# Mutating a minibinder against an Actibacterium adhesin

The starting design is a 64-residue minibinder that lays two helices and their connecting loop against an adhesin from Actibacterium lipolyticum. All structures and binding effects described here come from prediction rather than experiment.

Target sequence: MLVLRKLVFSLVIGLFPQIAAADPLSFVCSFDRSVAANISREFGIQIDERAEKDFTIRFVSEVRAETAQMIGNNGAANVIPIWGDNRVTFVEITPNGTVQTTAVYGFRQGEKAAVHSRTTGGEGYELPSQYYGFCEVR

Starting binder: NEELKEILKELRFAAFRTYRDNTRPGASPDEPAFAPTEADKQALADFETALSTLKTLLKIVEAL

Here is the predicted structure of the unmutated complex.
Amino acid sequence: MLVLRKLVFSLVIGLFPQIAAADPLSFVCSFDRSVAANISREFGIQIDERAEKDFTIRFVSEVRAETAQMIGNNGAANVIPIWGDNRVTFVEITPNGTVQTTAVYGFRQGEKAAVHSRTTGGEGYELPSQYYGFCEVR
Amino acid sequence: NEELKEILKELRFAAFRTYRDNTRPGASPDEPAFAPTEADKQALADFETALSTLKTLLKIVEAL
């Protein structure tokens, strides 16, 4: 009885194939254009659009994971992936009360459109911006 | 004087564009993965000074 239970338990473990966690998806996002705004009642709202160079953000996440990593030029941060049917949005909540997002319009292999939004700054030095580009999804 | 006010608005926009030109893409004090360099911090400080100066100048122009 005990030996048979031990054998069955061993067989069950051995018969579950390694349900390998699916290999994580890699998102290599490059942003080619941006808009930023300055907000002032006295000076008005001033909008600057420009071409960007060398702005890359990477994300690593298993499909439908509850957490993901965002990798920048100074390290990594944990982000919350919000999964849709044909898109994912990575949400970062910073200690200073900002919420920053990267929406990727798809997560199948290949190039996907992407939008990165920032609400940087504070009272008197408001620095909101939005970046547009593409992620290569592997 | 509306002409002076328009000049101040143009200077503020130029200061804003100068700030953007002098910072690395994505640098932010609020973003640990993209922490600013010392040059990025200096560019922000210069921009903040320009904003404060322009607010003061606008008040002077409005009092004329």

The binder's first helix sets R12, F13, F16 and R20 against the target strands carrying N38 and D48. Its loop runs past target N73 and N74, placing binder F34 beside target F55 and I57. The second helix rests against target F43, Y125 and L127.

## R to F at position 20

This design ranks lower than the start, which remains the current lead. The arginine forms salt bridges with target D48 and E52 and hydrogen bonds with S34 and the D48 backbone. A phenyl ring can do neither, which may explain why the binder adopts a different pose, with the ring against target T120, G121, Y125 and L127.

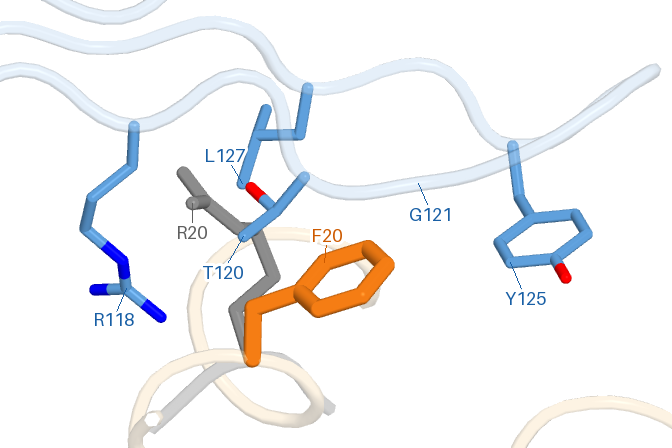
R to F at position 20, with the old binder laid onto the new pose, the old side chain gray, the new one orange and target R118, T120, Y125 and L127 blue. Only one of the repeated predictions is pictured each time, with dashes for its possible hydrogen bonds; some don't hold up in repeat predictions, and the text doesn't count them.

## R to Q at position 12, E to N at position 31

The ranking is essentially unchanged, and neither mutation is kept. Glutamine preserves the arginine's hydrogen bond to target N38 and its contact with F43. In the loop, asparagine replaces a negative charge near target E92 with hydrogen bonds to E92 and Q100. That looks favorable, but any benefit could be offset at position 12.

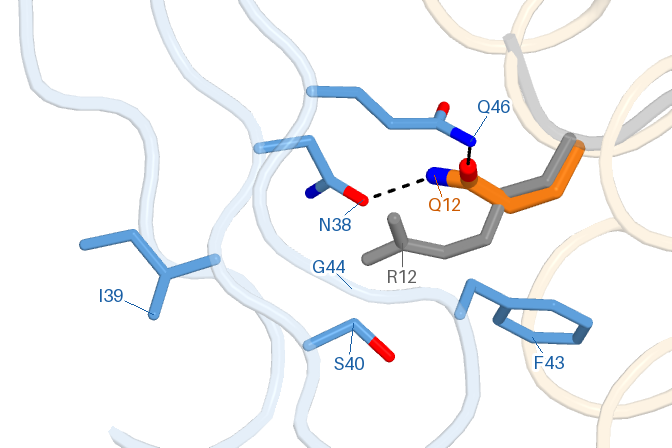
R to Q at position 12, beside target N38, F43 and Q46.

## E to S at position 31

The serine design is expected to be a stronger binder and becomes the current lead. Where glutamate puts one carboxylate near another on target E92, the small, neutral serine makes a hydrogen bond. Turning repulsion into attraction is the likely benefit, though other contacts shift too, with binder F34 now reaching target M70.

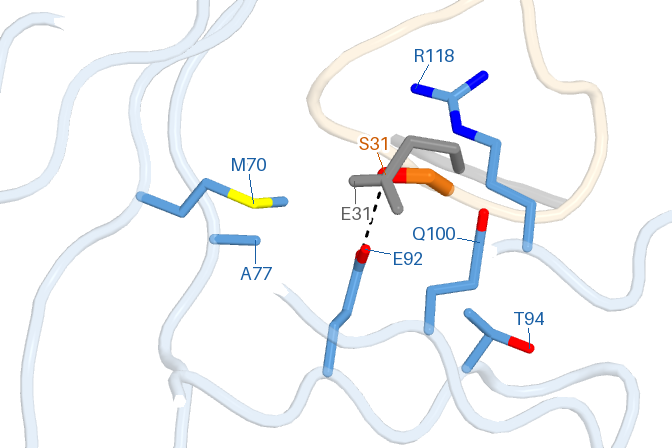
E to S at position 31, near target E92, T94 and Q100.

## R to G at position 12, R to I at position 20

Together these rank far lower than the current lead. Glycine loses the hydrogen bond to target N38 and only grazes F43 and Q46. Isoleucine stays against target R50 but cannot form the salt bridges to D48 and E52. Both mutations strip polar contacts from the first helix, so either could drive the drop.

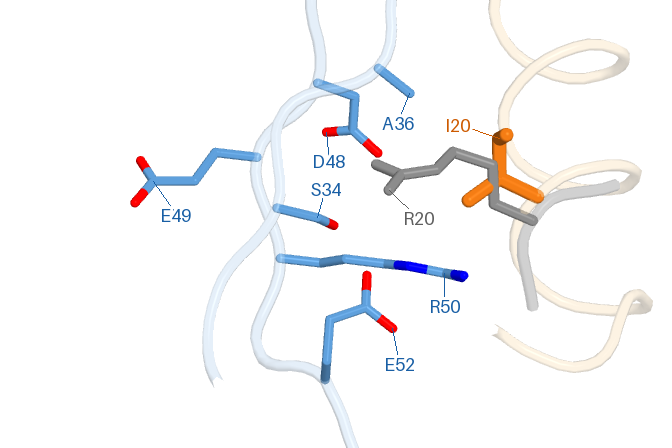
R to I at position 20, with target S34, D48, R50 and E52.

## G to Q at position 26, F to V at position 34

A weaker binder is expected from this pair. Glutamine keeps the backbone hydrogen bond to target R118 and adds contact with F55 and N73. Phenylalanine, however, spans target F55, I57, M70, G72 and N73, while valine reaches only G72. It is probably too short for this largely hydrophobic patch, although losing the glycine may also matter.

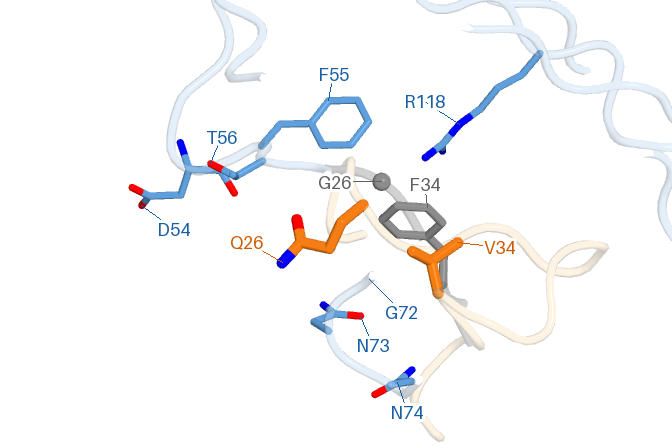
F to V at position 34 and G to Q at position 26, near target F55, G72, N73 and R118.

## D to E at position 30, A to E at position 33

The design ranks lower. At position 30, the longer acid gives up a hydrogen bond to target N96 and finds one to the G121 backbone. At position 33, glutamate retains the backbone bonds with target N73 and N74 but brings negative charge close to E92. This may recreate the repulsion that binder S31 appears to relieve, though the two mutations are not separated.

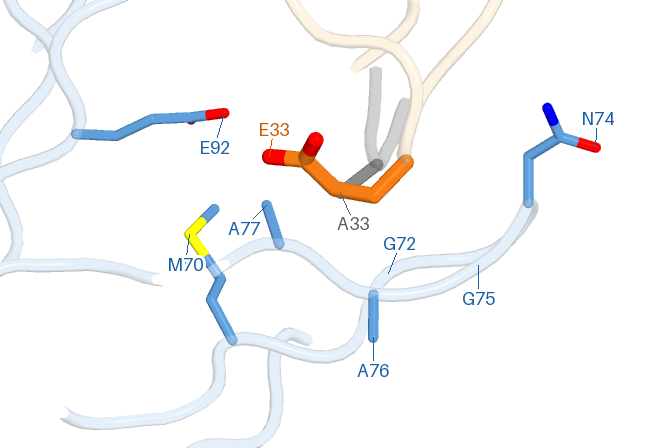
A to E at position 33, among target G72, N74, A76 and E92.

## G to F at position 26

This mutation is expected to weaken binding. The ring gains contact with target F55 and N73, while the backbone hydrogen bond to target R118 passes from binder position 26 to P25. Glycine allows backbone shapes that other residues find costly, so the loop may value that freedom more than added contact.

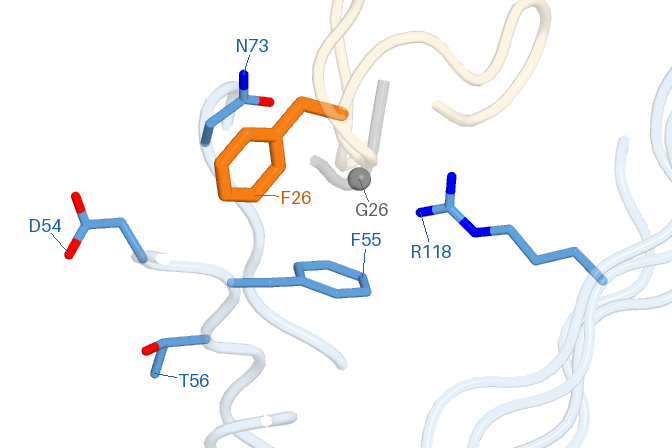
G to F at position 26, beside target F55, N73 and R118.

## Y to E at position 19, D to T at position 30

The pair ranks far lower. In the current lead, the tyrosine leans on target L127, and the aspartate meets target T94 and hydrogen bonds to N96. The mutant cannot be placed reliably on the target, so there are no new contacts to interpret. A charged glutamate is plausibly a poor partner for leucine, but the cause remains open.

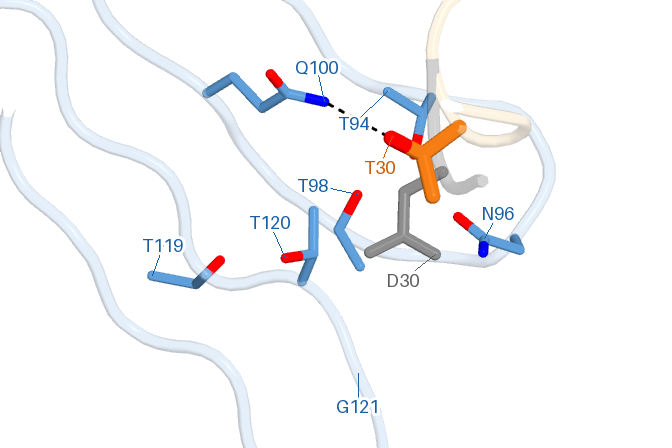
D to T at position 30, with target T94, N96 and T98.

## F to Y at position 16

Adding this hydroxyl lowers the ranking. Tyrosine covers target A36, A37, N38 and D48 just as phenylalanine does, and adds a hydrogen bond to the A37 backbone. Nearby, binder R12 loses contact with target Q46. The contacts offer no clear explanation; perhaps the new bond fails to repay the cost of taking the hydroxyl out of water.

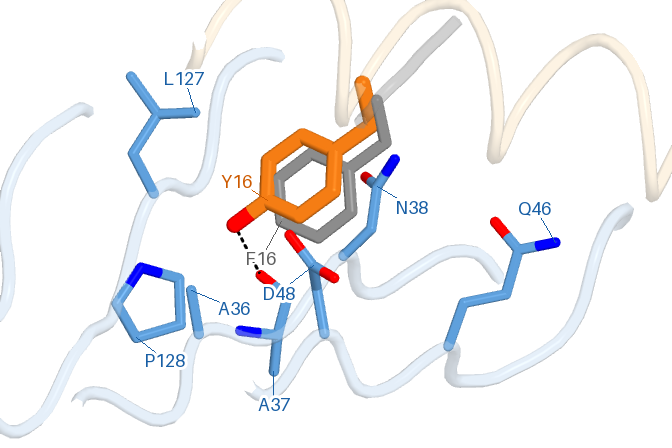
F to Y at position 16, against target A36, A37, N38 and D48.

## R to H at position 20

Histidine is expected to give a much weaker binder. It hydrogen bonds to target D48 and R50, but the salt bridges with D48 and E52 and the bond to S34 disappear. Histidine is shorter than arginine and mostly neutral. Taken with the phenylalanine and isoleucine designs, this suggests the site needs both reach and positive charge.

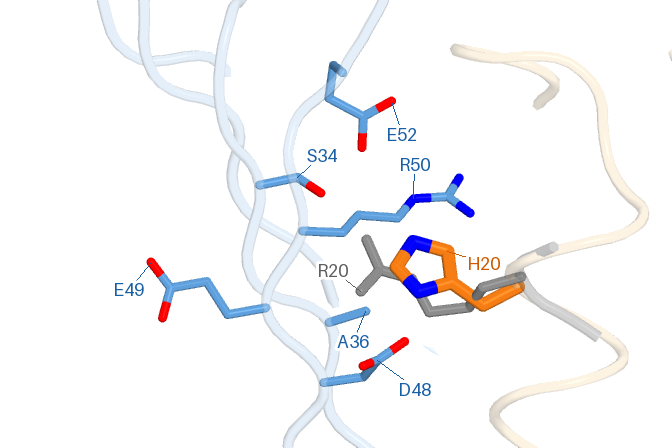
R to H at position 20, near target S34, D48, R50 and E52.

## F to Y at position 16, L to V at position 44

This combination ranks far below the current lead. Tyrosine again adds its bond to the target A37 backbone. The leucine only brushes target L127, and valine makes no consistent target contact. Because the drop exceeds that for tyrosine alone, valine seems to add a cost, possibly because its branched side chain suits a helix less well.

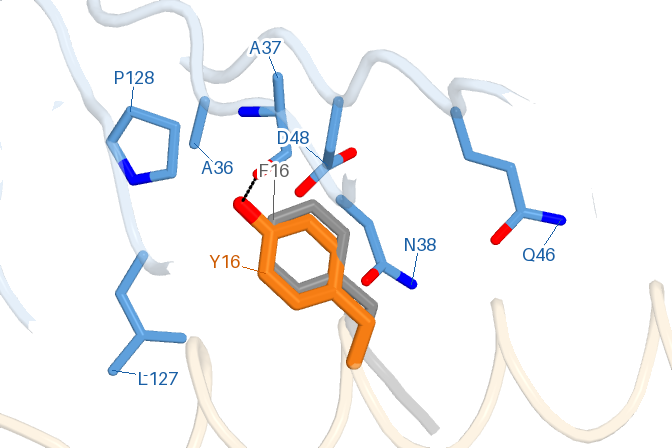
F to Y at position 16, with target A37, N38, D48 and L127.

## F to L at position 13, A to R at position 27

The design ranks about level with the current lead, which stays in place. Leucine keeps the phenylalanine's contact with target Q46 but not with I47 or D48. Arginine loses the alanine's backbone bond to target R118 and hardly meets N73. A new salt bridge between binder R17 and target D48 may help balance these losses.

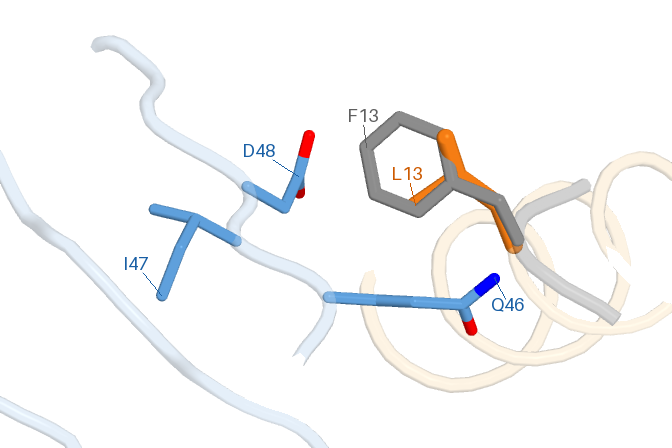
F to L at position 13, alongside target Q46, I47 and D48.

## R to N at position 12, A to P at position 35

These mutations rank higher, and both join S31 in the current lead. Asparagine keeps the hydrogen bond to target N38 and the contact with F43, and its compact amide also bonds to Q46. Proline settles against target N74, which alanine only skims, and may stiffen the loop. Either or both could supply the gain.

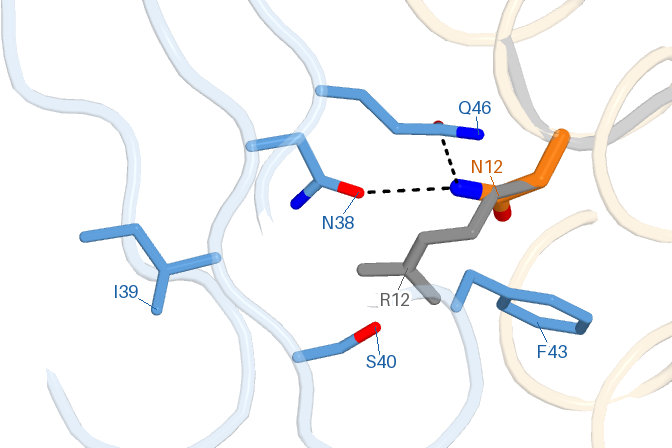
R to N at position 12, beside target N38, F43 and Q46.

## N to G at position 12, S to F at position 28

Predicted binding is weaker than for the new lead. Glycine has no side chain to maintain the hydrogen bonds with target N38 and Q46. Phenylalanine exchanges the serine's bond to target Q100 for a backbone bond to R118. Both designs with glycine at position 12 fall back, which hints that a polar side chain matters there, though each carries a second mutation.

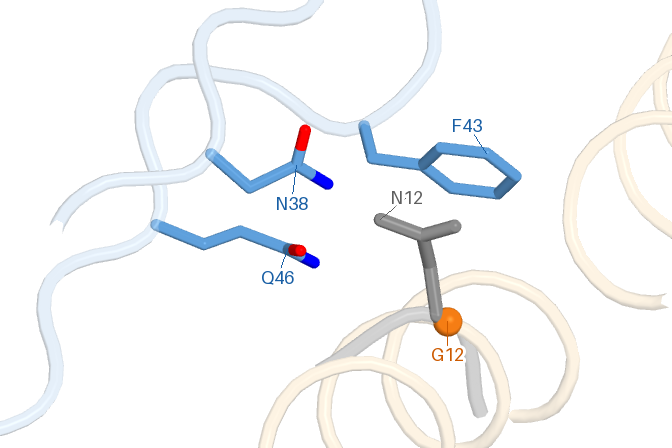
N to G at position 12, with target N38, F43 and Q46.

## R to D at position 24, A to P at position 33

The result ranks much lower. Position 24 has little contact to lose: arginine just reaches target N73, and aspartate finds no stable partner. The alanine's backbone, by contrast, hydrogen bonds with that of target N73, N74 and G75. Proline, which lacks a backbone NH, loses this pairing and rests against target M70. That is the likelier cause, although the charge reversal at position 24 may contribute.

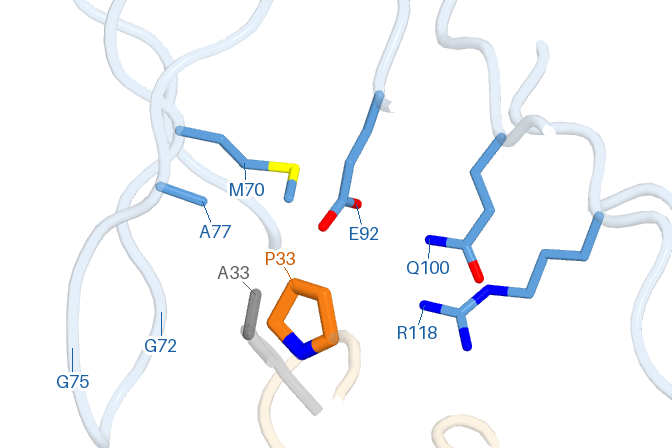
A to P at position 33, near target M70, G72 and G75.

## S to L at position 28, L to F at position 51

This design is expected to be a stronger binder, and both mutations enter the current lead. At position 28, leucine trades a hydrogen bond to target Q100 for packing against Q100 and R118. At position 51, the aromatic ring extends a contact with target F43 to S40 and Y125, while binder E48 gains a hydrogen bond to target Y125. Fuller surface coverage probably helps, but neither mutation can be credited alone.

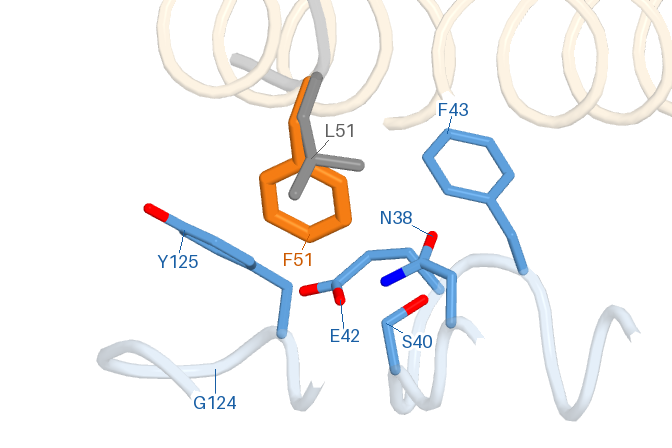
L to F at position 51, among target S40, F43 and Y125.

## F to G at position 34, P to I at position 36

The pair ranks lower and is not kept. Removing the ring gives up packing with target F55, I57, G72 and N73, leaving only faint contact with N74 and G75. Neither proline nor isoleucine at position 36 engages the target consistently. The uncovered hydrophobic patch is a likely cost, and both mutations may also loosen the loop.

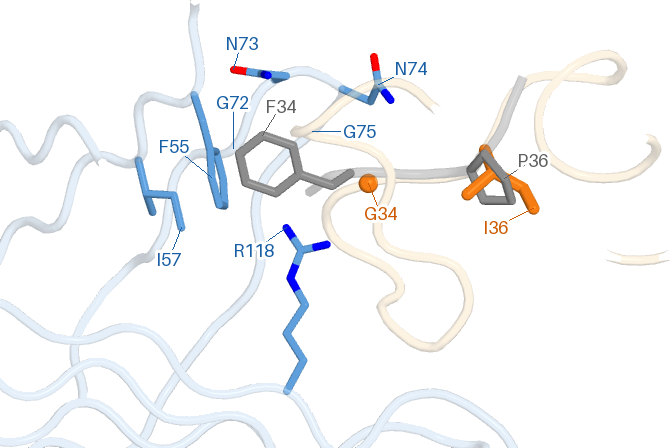
F to G at position 34 and P to I at position 36, with target F55, I57, N73 and N74.

## The resulting binder

The best design overall carries R to N at position 12, S to L at position 28, E to S at position 31, A to P at position 35 and L to F at position 51. It ranks far higher than the start, and its interface is predicted with confidence.

Final binder: NEELKEILKELNFAAFRTYRDNTRPGALPDSPAFPPTEADKQALADFETAFSTLKTLLKIVEAL

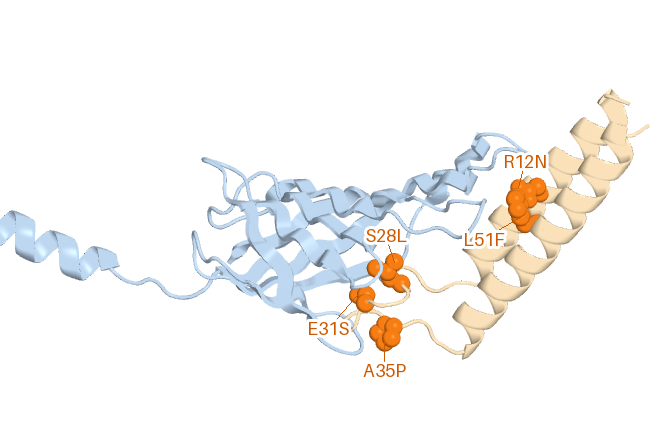
The whole final complex, with the target pale blue, the binder pale orange and side chains that differ from the start shown as orange spheres.

## What this target wants from a binder

On the first helix, the predictions favor arginine at position 20, long and positive enough to pair with target D48 and E52. They prefer phenylalanine to tyrosine at position 16, and appear to favor a side chain at position 12 that hydrogen bonds with target N38 and Q46. Position 13 seems to tolerate a smaller hydrophobic residue.

In the loop, they favor glycine at position 26, a small neutral hydrogen bond donor at 31, a backbone at 33 free to pair with target N73 and N74, and a large hydrophobic ring at 34. Leucine at 28, proline at 35 and, on the second helix, phenylalanine at 51 add packing in higher-ranked designs, though each arrives with another mutation.

The predictions argue against placing acids near target E92, replacing binder R20 or shrinking binder F34. Paired mutations also counsel caution with glycine at 12, proline at 33 and changes to binder Y19, D30 or L44. Extra contact is not enough by itself: at positions 16 and 26, larger side chains add interactions and still rank lower.